# Designing a minibinder against an anti-sigma factor antagonist

Our target was an anti-sigma factor antagonist from Petrotogaceae.

Target sequence: MKKEIYGNSATIFLQGRIDITNSEELRDELNELAENGIKRIFIDMSKLDYIDSSGLGRILYFFMNYKKKGGSMELHNVRNENVKKVIEIVKLDKIIPVREYDVE

Starting minibinder: DPLDPLVRVYIYLYDDDDDDDDDDDLYMRVTLRAMPNGGDTVTVTSEVAIFDDDDDDDVVLVGSGTVTMTPADFARLVERLARARRRRRR

Predicted structure:
């Protein structure tokens, strides 16, 4: 996974699929950012084509614990129609802020 | 109330990196109903809550939603949400 760090903020760029085969990698990348003192995490989903419960569970678990520790996280740029449907049906946008804008 | 299938799927909020003195049984329950809508699609409603497995009183109601999709897409959605708890065999 590509990531960019600037100040106390970081963006992780998801590509292709997040499923049981790589959801632990996503967890490890998120935990590393928190351990390194990052206070704002953005997850860019513009090239994400597939996510299942394993990916959703990792994101949700991390978000809830990270927020307790004073961190903030947002999901950015959901574009794939199937991913949009997943987010809508599980109401992820009621839990984690979801925003649309260009990521530099 | 039509006799449409009720589907419940569970998304487990799970991580071995958490402190061992916490309960690891947090999950999101997504309750789905698919109802014919007079065309080639079904109207899917969802009701979403987050639970601690051991205590029904620790429910955080997230909300409810409605989407329209084909029956084939509904089957794929259910499989995608349910399959995430399947472990790799090897």
């Amino acid at each position: 996974m590509k990531k960019e760090i600037y100040g106390n903020s970081a963006t992780i760029f998801l590509q292709g699929r997040i499923d049981i085969t790589n959801s632990e990698e996503l967890r490890d990348e998120l935990n590393e950012l928190a351990e390194n003192g990052i206070k704002r995490i953005f997850i860019d989903m513009s090239k994400l084509d597939y996510i299942d419960s394993s990916g959703l569970g990792r994101i949700l678990y991390f978000f809830m614990n990270y927020k307790k520790k004073g961190g903030s996280m947002e999901l950015h740029n959901v574009r794939n129609e199937n991913v949009k449907k997943v987010i809508e049906i599980v109401k992820l946008d009621k839990i984690i802020p979801v925003r649309e804008y260009d990521v530099e | 109330d039509p006799l449409d299938p009720l589907v419940r799927v569970y998304i487990y909020l799970y991580d071995d990196d958490d402190d061992d003195d916490d309960d690891d049984d947090l999950y999101m329950r997504v309750t789905l109903r698919a109802m014919p809508n007079g065309g080639d699609t079904v109207t899917v409603t969802s009701e979403v809550a987050i639970f601690d497995d051991d205590d029904d009183d620790d429910v955080v109601l997230v909300g409810s939603g409605t989407v329209t999709m084909t029956p084939a897409d509904f089957a794929r959605l259910v499989e995608r949400l349910a399959r995430a708890r399947r472990r790799r065999r090897r």

Nothing here was measured: every structure and every outcome is a computed prediction.

## 1. V48Q and V62T

We began with two binder strand valines: V48 lay against the target's V90 and K91, and V62 against its K94 and I95. Relative to the starting design, V48Q with V62T weakened the predicted interaction. Q48 kept its neighbors, while T62 made no lasting contact. A polar amide may suit the target's hydrophobic V90 poorly.

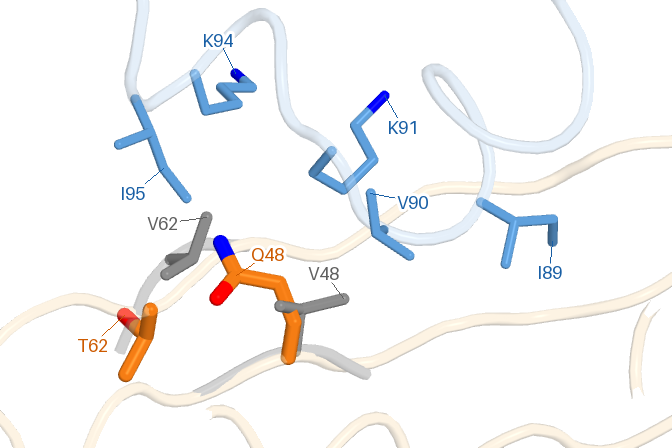
V48Q and V62T near the target's V90, K91, K94 and I95, with old side chains gray, new ones orange and target residues blue. The close-ups each come from a single predicted structure, whose polar contacts are dashed; the text counts only contacts that most of the models share.

## 2. V48I and R80E

Next came V48I, beside the target's V90 and K91, and R80E, where the helix arginine met its Y50, I51 and D52. This candidate was predicted to bind much more loosely. I48 held the same contacts, but E80 retained only Y50. An acid near the target's D52 was a plausible culprit.

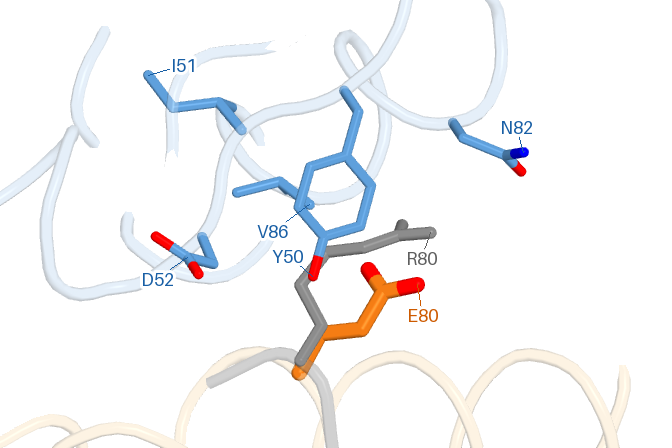
R80E beside the target's Y50, I51 and D52.

## 3. S46E and L81K

The binder's S46 hydrogen-bonded to the target's I89 backbone, while L81 touched its V90 and made a backbone hydrogen bond to its S53. On this prediction, S46E with L81K would make binding far weaker. The binder docked differently, pairing E46 with the target's R58 and K81 with its E24. The original hydrophobic site probably accommodated the charges badly.

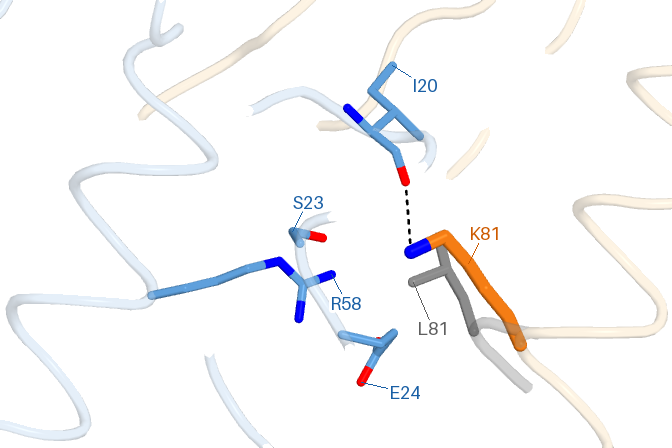
L81K near the target's I20, E24 and R58, with the old binder laid onto the new pose.

## 4. L13K and G65S

Here L13K replaced a strand leucine resting on the target's L60 and Y61, and G65S a glycine grazing its K91. Against the best design so far, the modelled interaction was weaker. Again the pose changed: K13 only brushed the target's Y61, and S65 hydrogen-bonded to its D52 and S53. Lysine was likely a poor partner for the leucine's hydrophobic patch.

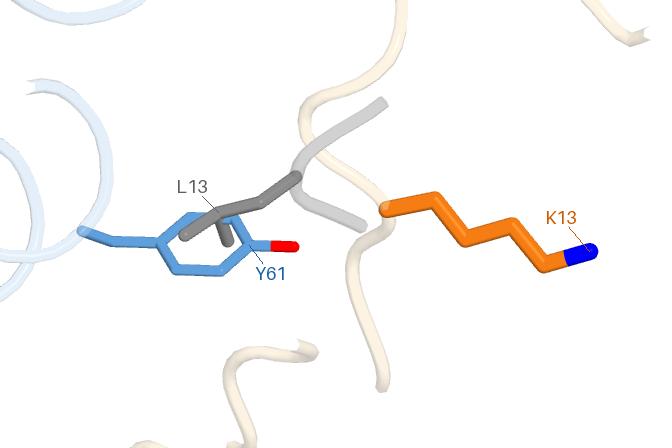
L13K and the target's Y61, with the old binder laid onto the new pose.

## 5. L32Q and V62L

This candidate combined L32Q, where leucine touched the target's I89, with V62L, beside its K94 and I95. Predicted binding was much looser. No reliable pose emerged, so we had no new contacts to inspect. Losing hydrophobic cover over the target's I89 was one possible cause.

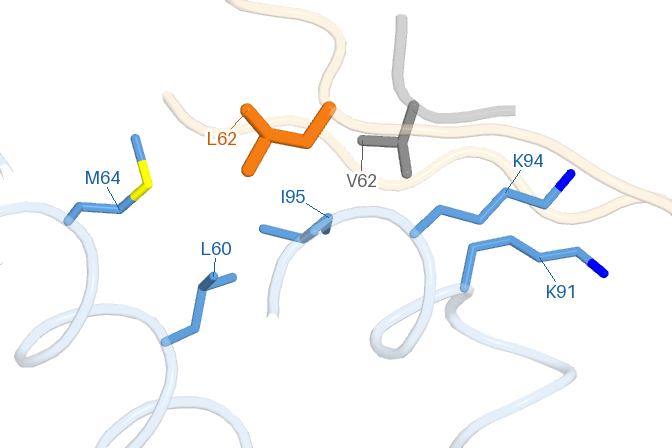
V62L with the target's K91, K94 and I95.

## 6. S64R and G65Q

The binder's S64 and G65 each just skimmed the target's K91. On this prediction, S64R with G65Q would weaken binding. R64 found no steady partner, although Q65 reached the target's E88 and K91 and hydrogen-bonded to the E88 backbone. Those added contacts did not explain the decline.

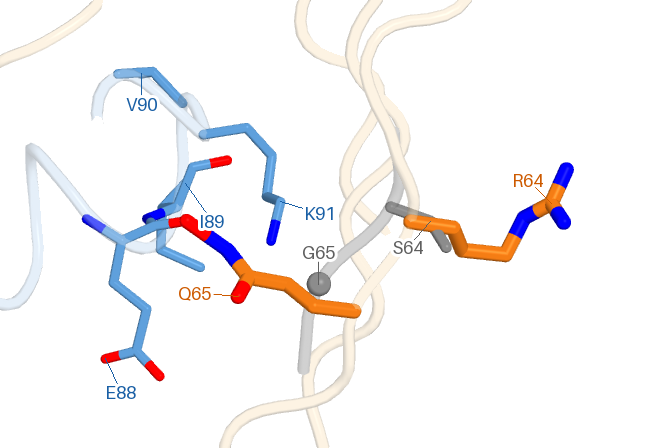
G65Q and S64R near the target's E88 and K91.

## 7. Y14D and S46M

Then came Y14D, at a loop tyrosine in faint contact with the target's R58 and Y61, and S46M, at the serine bonded to its I89 backbone. Relative to the best design so far, the predicted interaction was far weaker. The pose was uncertain. Methionine lacks serine's hydroxyl, which may have mattered.

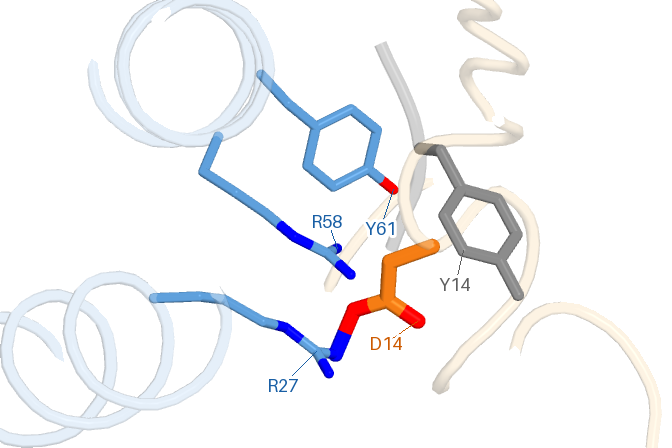
Y14D with the target's R27, R58 and Y61.

## 8. L13M and L26Y

The binder's L13 sat on the target's L60 and Y61, while L26 had no steady contact. With L13M and L26Y, the binder was predicted to hold the target more tightly. M13 preserved leucine's contacts, and Y26 lay against the target's M64 and hydrogen-bonded to its K68. The binder's D23 and D24 also engaged the target's N65, with D23 pairing with K69. The wider interface probably helped, though neither substitution was tested alone. We carried both forward.

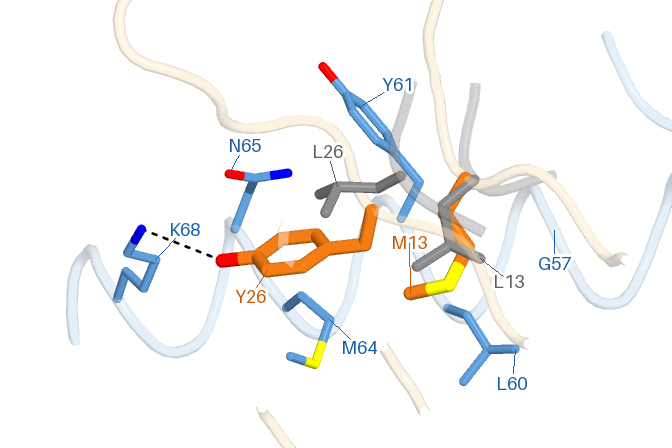
L13M and L26Y with the target's L60, Y61, M64 and K68.

## 9. V48T and L77R

On that background, V48 touched the target's V90, and the helix residue L77 its V86 and I89. On this prediction, V48T with L77R would make binding much weaker. No dependable pose was found. Putting a hydroxyl and a charge against hydrophobic side chains may have been too costly.

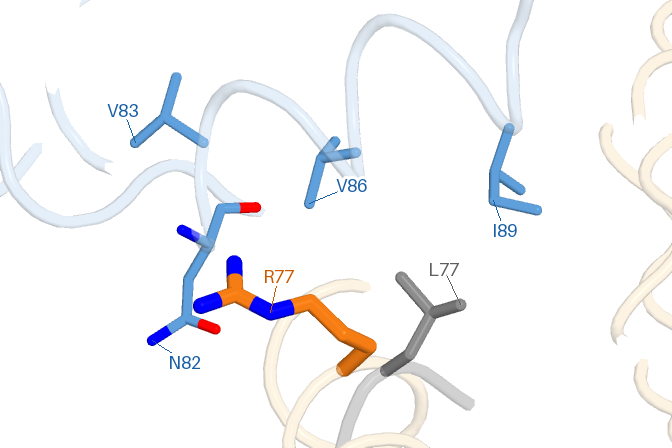
L77R near the target's V86 and I89, with the variant laid onto the earlier design's pose.

## 10. V48D and T68Q

Now V48D replaced the valine on the target's V90, and T68Q a threonine grazing its K85. Compared with the best design so far, the modelled interaction was far weaker. D48 formed a salt bridge with the target's K91, while Q68 had no regular partner and the binder's D15 lost its bridge to the target's R58. The new ion pair perhaps could not repay placing an acid against the target's V90.

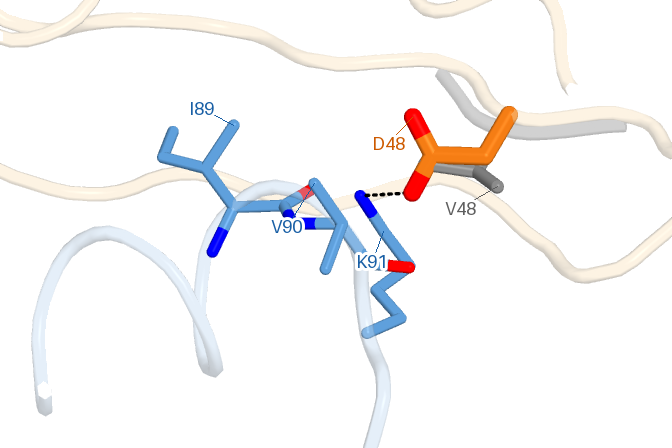
V48D beside the target's I89, V90 and K91.

## 11. M13F and R80Q

The binder's M13 covered the target's L60 and Y61; R80 contacted its Y50, I51 and D52, with a backbone hydrogen bond to S53. With M13F and R80Q, predicted binding was looser. F13 kept both partners, and Q80 hydrogen-bonded to the target's I51 backbone, but the binder's D15 lost its bridge to the target's R58. The rigid ring may have disturbed that nearby loop.

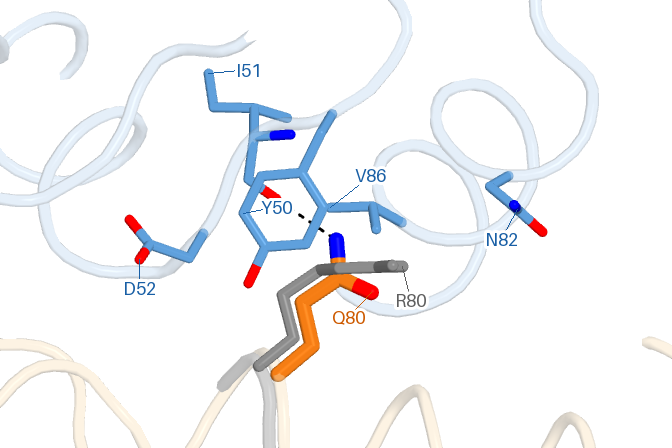
R80Q beside the target's Y50, I51 and D52.

## 12. Y14R and L81I

This time Y14R changed the tyrosine skimming the target's R58 and Y61, and L81I the leucine by its S53 and V90. On this prediction, the pair would weaken binding greatly. The pose could not be trusted. Repulsion from the target's R58, or isoleucine's different branching, could have contributed.

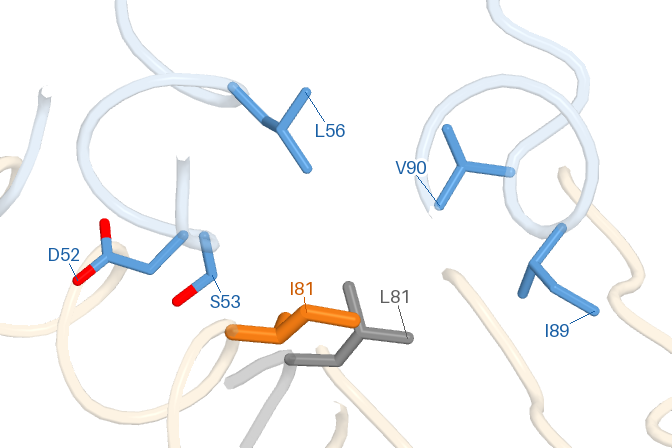
L81I near the target's S53 and V90, with the variant laid onto the earlier design's pose.

## 13. V62E and R80Q

The binder's V62 now made a backbone hydrogen bond to the target's K94, and R80 still lay along its Y50 to S53. Relative to the best design so far, V62E with R80Q strengthened the predicted interaction. E62 had no stable contact. Q80 touched the target's Y50 and D52 and hydrogen-bonded to its I51 backbone and N82. The amide may have suited this polar edge, but R80Q had lost ground alongside M13F, so credit belonged to the pair. We kept both substitutions.

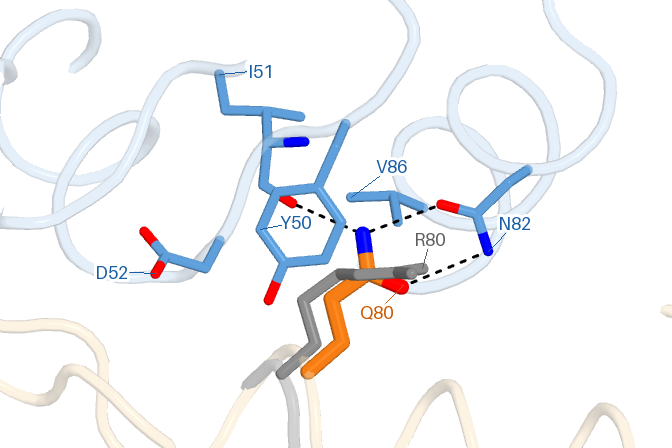
R80Q with the target's Y50, I51, D52 and N82.

## 14. M13E and Y14D

We then saw M13E, at the methionine on the target's L60 and Y61, with Y14D, at the tyrosine brushing its R58 and Y61. This candidate was expected to bind much more loosely. E13 gained a salt bridge to the target's R58 but left L60, and D14 only grazed its I20. Uncovering the hydrophobic patch probably outweighed the ion pair.

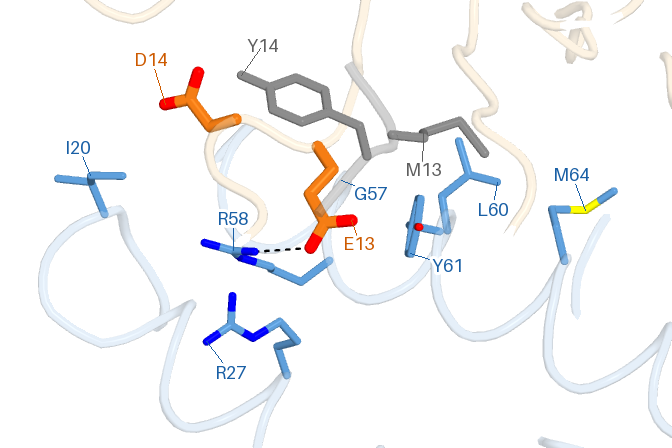
M13E and Y14D near the target's I20, R58, L60 and Y61.

## 15. I11A and V48T

The binder's I11 rested on the target's S53 and L56, and V48 on its V90 and K91. On this prediction, I11A with V48T would make binding far weaker. A11 lost the target's L56 and scarcely reached S53, while T48 hydrogen-bonded to its V90 backbone. That bond seemed a poor exchange for hydrophobic bulk.

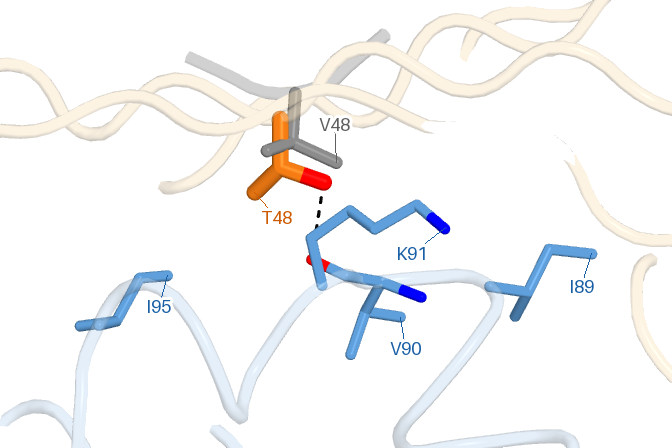
V48T beside the target's V90 and K91.

## 16. Y14D and A84G

Here Y14D, on the fringe of the target's R58 and Y61, accompanied A84G, where the binder's backbone hydrogen-bonded to the target's S53. Against the best design so far, the modelled interaction weakened. D14 stayed peripheral, G84 bonded to the target's S54 instead, and the binder's D16 took over from D15 in pairing with the target's R58. Both loops may have settled less favorably.

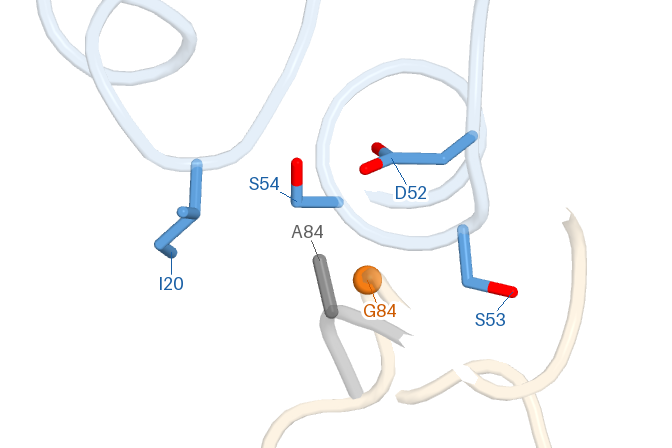
A84G near the target's D52, S53 and S54.

## 17. Y12Q and R85M

The binder's Y12 just brushed the target's G57, and R85 had no consistent partner. With Y12Q and R85M, predicted binding was looser. Neither position changed its contacts, although the binder's D15 lost its bridge to the target's R58. Any effect was presumably indirect.

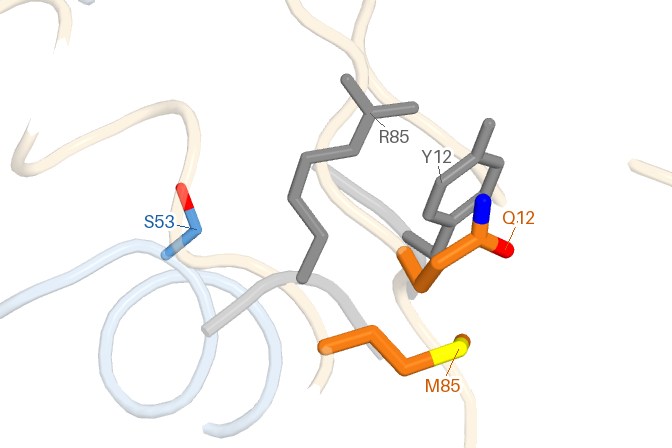
R85M and Y12Q with the target's S53.

## 18. Y14A and Q80K

Y14A trimmed the tyrosine grazing the target's R58 and Y61, while Q80K replaced the glutamine bonded to its I51 and N82. On this prediction, they would make binding weaker. A14 remained marginal. K80 still touched the target's Y50 and D52 but exchanged both hydrogen bonds for a backbone bond to S53, possibly a poorer arrangement.

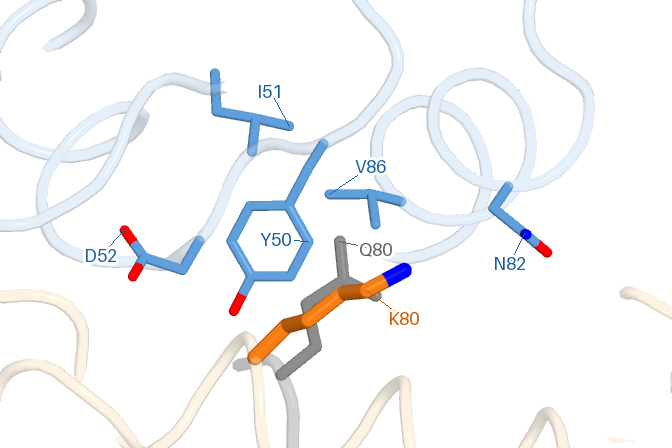
Q80K with the target's Y50, I51, D52 and N82.

## 19. M13E and L77T

The binder's M13 lay on the target's L60 and Y61, and L77 now touched its K85. Relative to the best design so far, M13E with L77T left the predicted interaction far weaker. T77 reached the target's V86 and I89, but E13 kept only Y61, and several acidic loop contacts disappeared. Once more, a charge at 13 seemed ill suited to this patch.

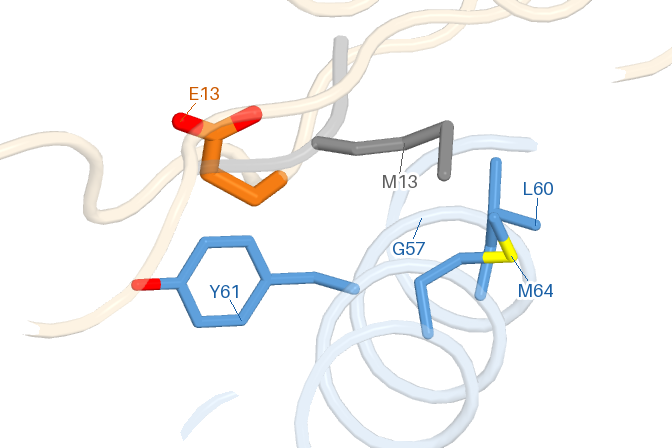
M13E near the target's L60, Y61 and M64.

## What the predictions favor

The best design was candidate 13, carrying L13M, L26Y, V62E and R80Q. Its modelled interface was confident, and its predicted binding far stronger than at the start.

Final sequence: DPLDPLVRVYIYMYDDDDDDDDDDDYYMRVTLRAMPNGGDTVTVTSEVAIFDDDDDDDVVLEGSGTVTMTPADFARLVEQLARARRRRRR

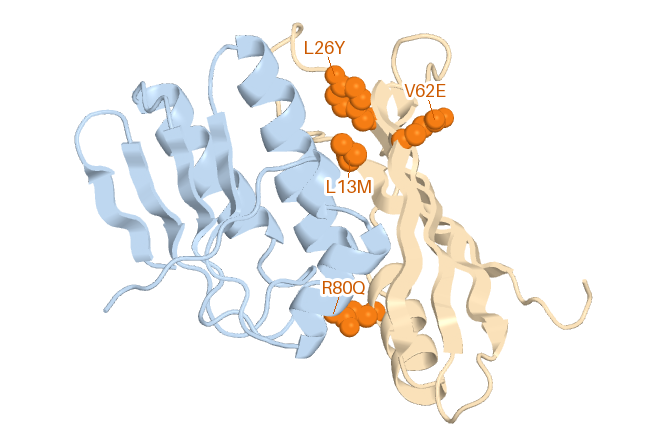
The final complex, with the target pale blue, the binder pale orange and side chains that differ from the start as orange spheres.

So what did this target want? Because substitutions came in pairs, our lessons are inferences. The predictions favored a hydrophobic center: binder I11 on the target's L56, M13 and M28 on its L60, L32 on its I89, and V48 and L81 on its V90. Position 13 did best with a flexible, nonpolar side chain, and every candidate that replaced V48, L77 or L81 fared worse.

Around that center, they favored specific polar partners: a serine at binder position 46 for the target's I89 backbone, a tyrosine at 26 for its M64 and K68, and a glutamine at 80, in company with E62, for its I51 backbone and N82. Aspartates in the binder's loop, notably D15, complemented the target's R27, R58, K68 and K69.

They disfavored charges at binder positions 13, 46, 48, 77 and 81, even where a salt bridge formed, and an acid facing the target's D52. Light contact was no guarantee of freedom, either: every candidate that replaced the binder's Y14 lost predicted binding.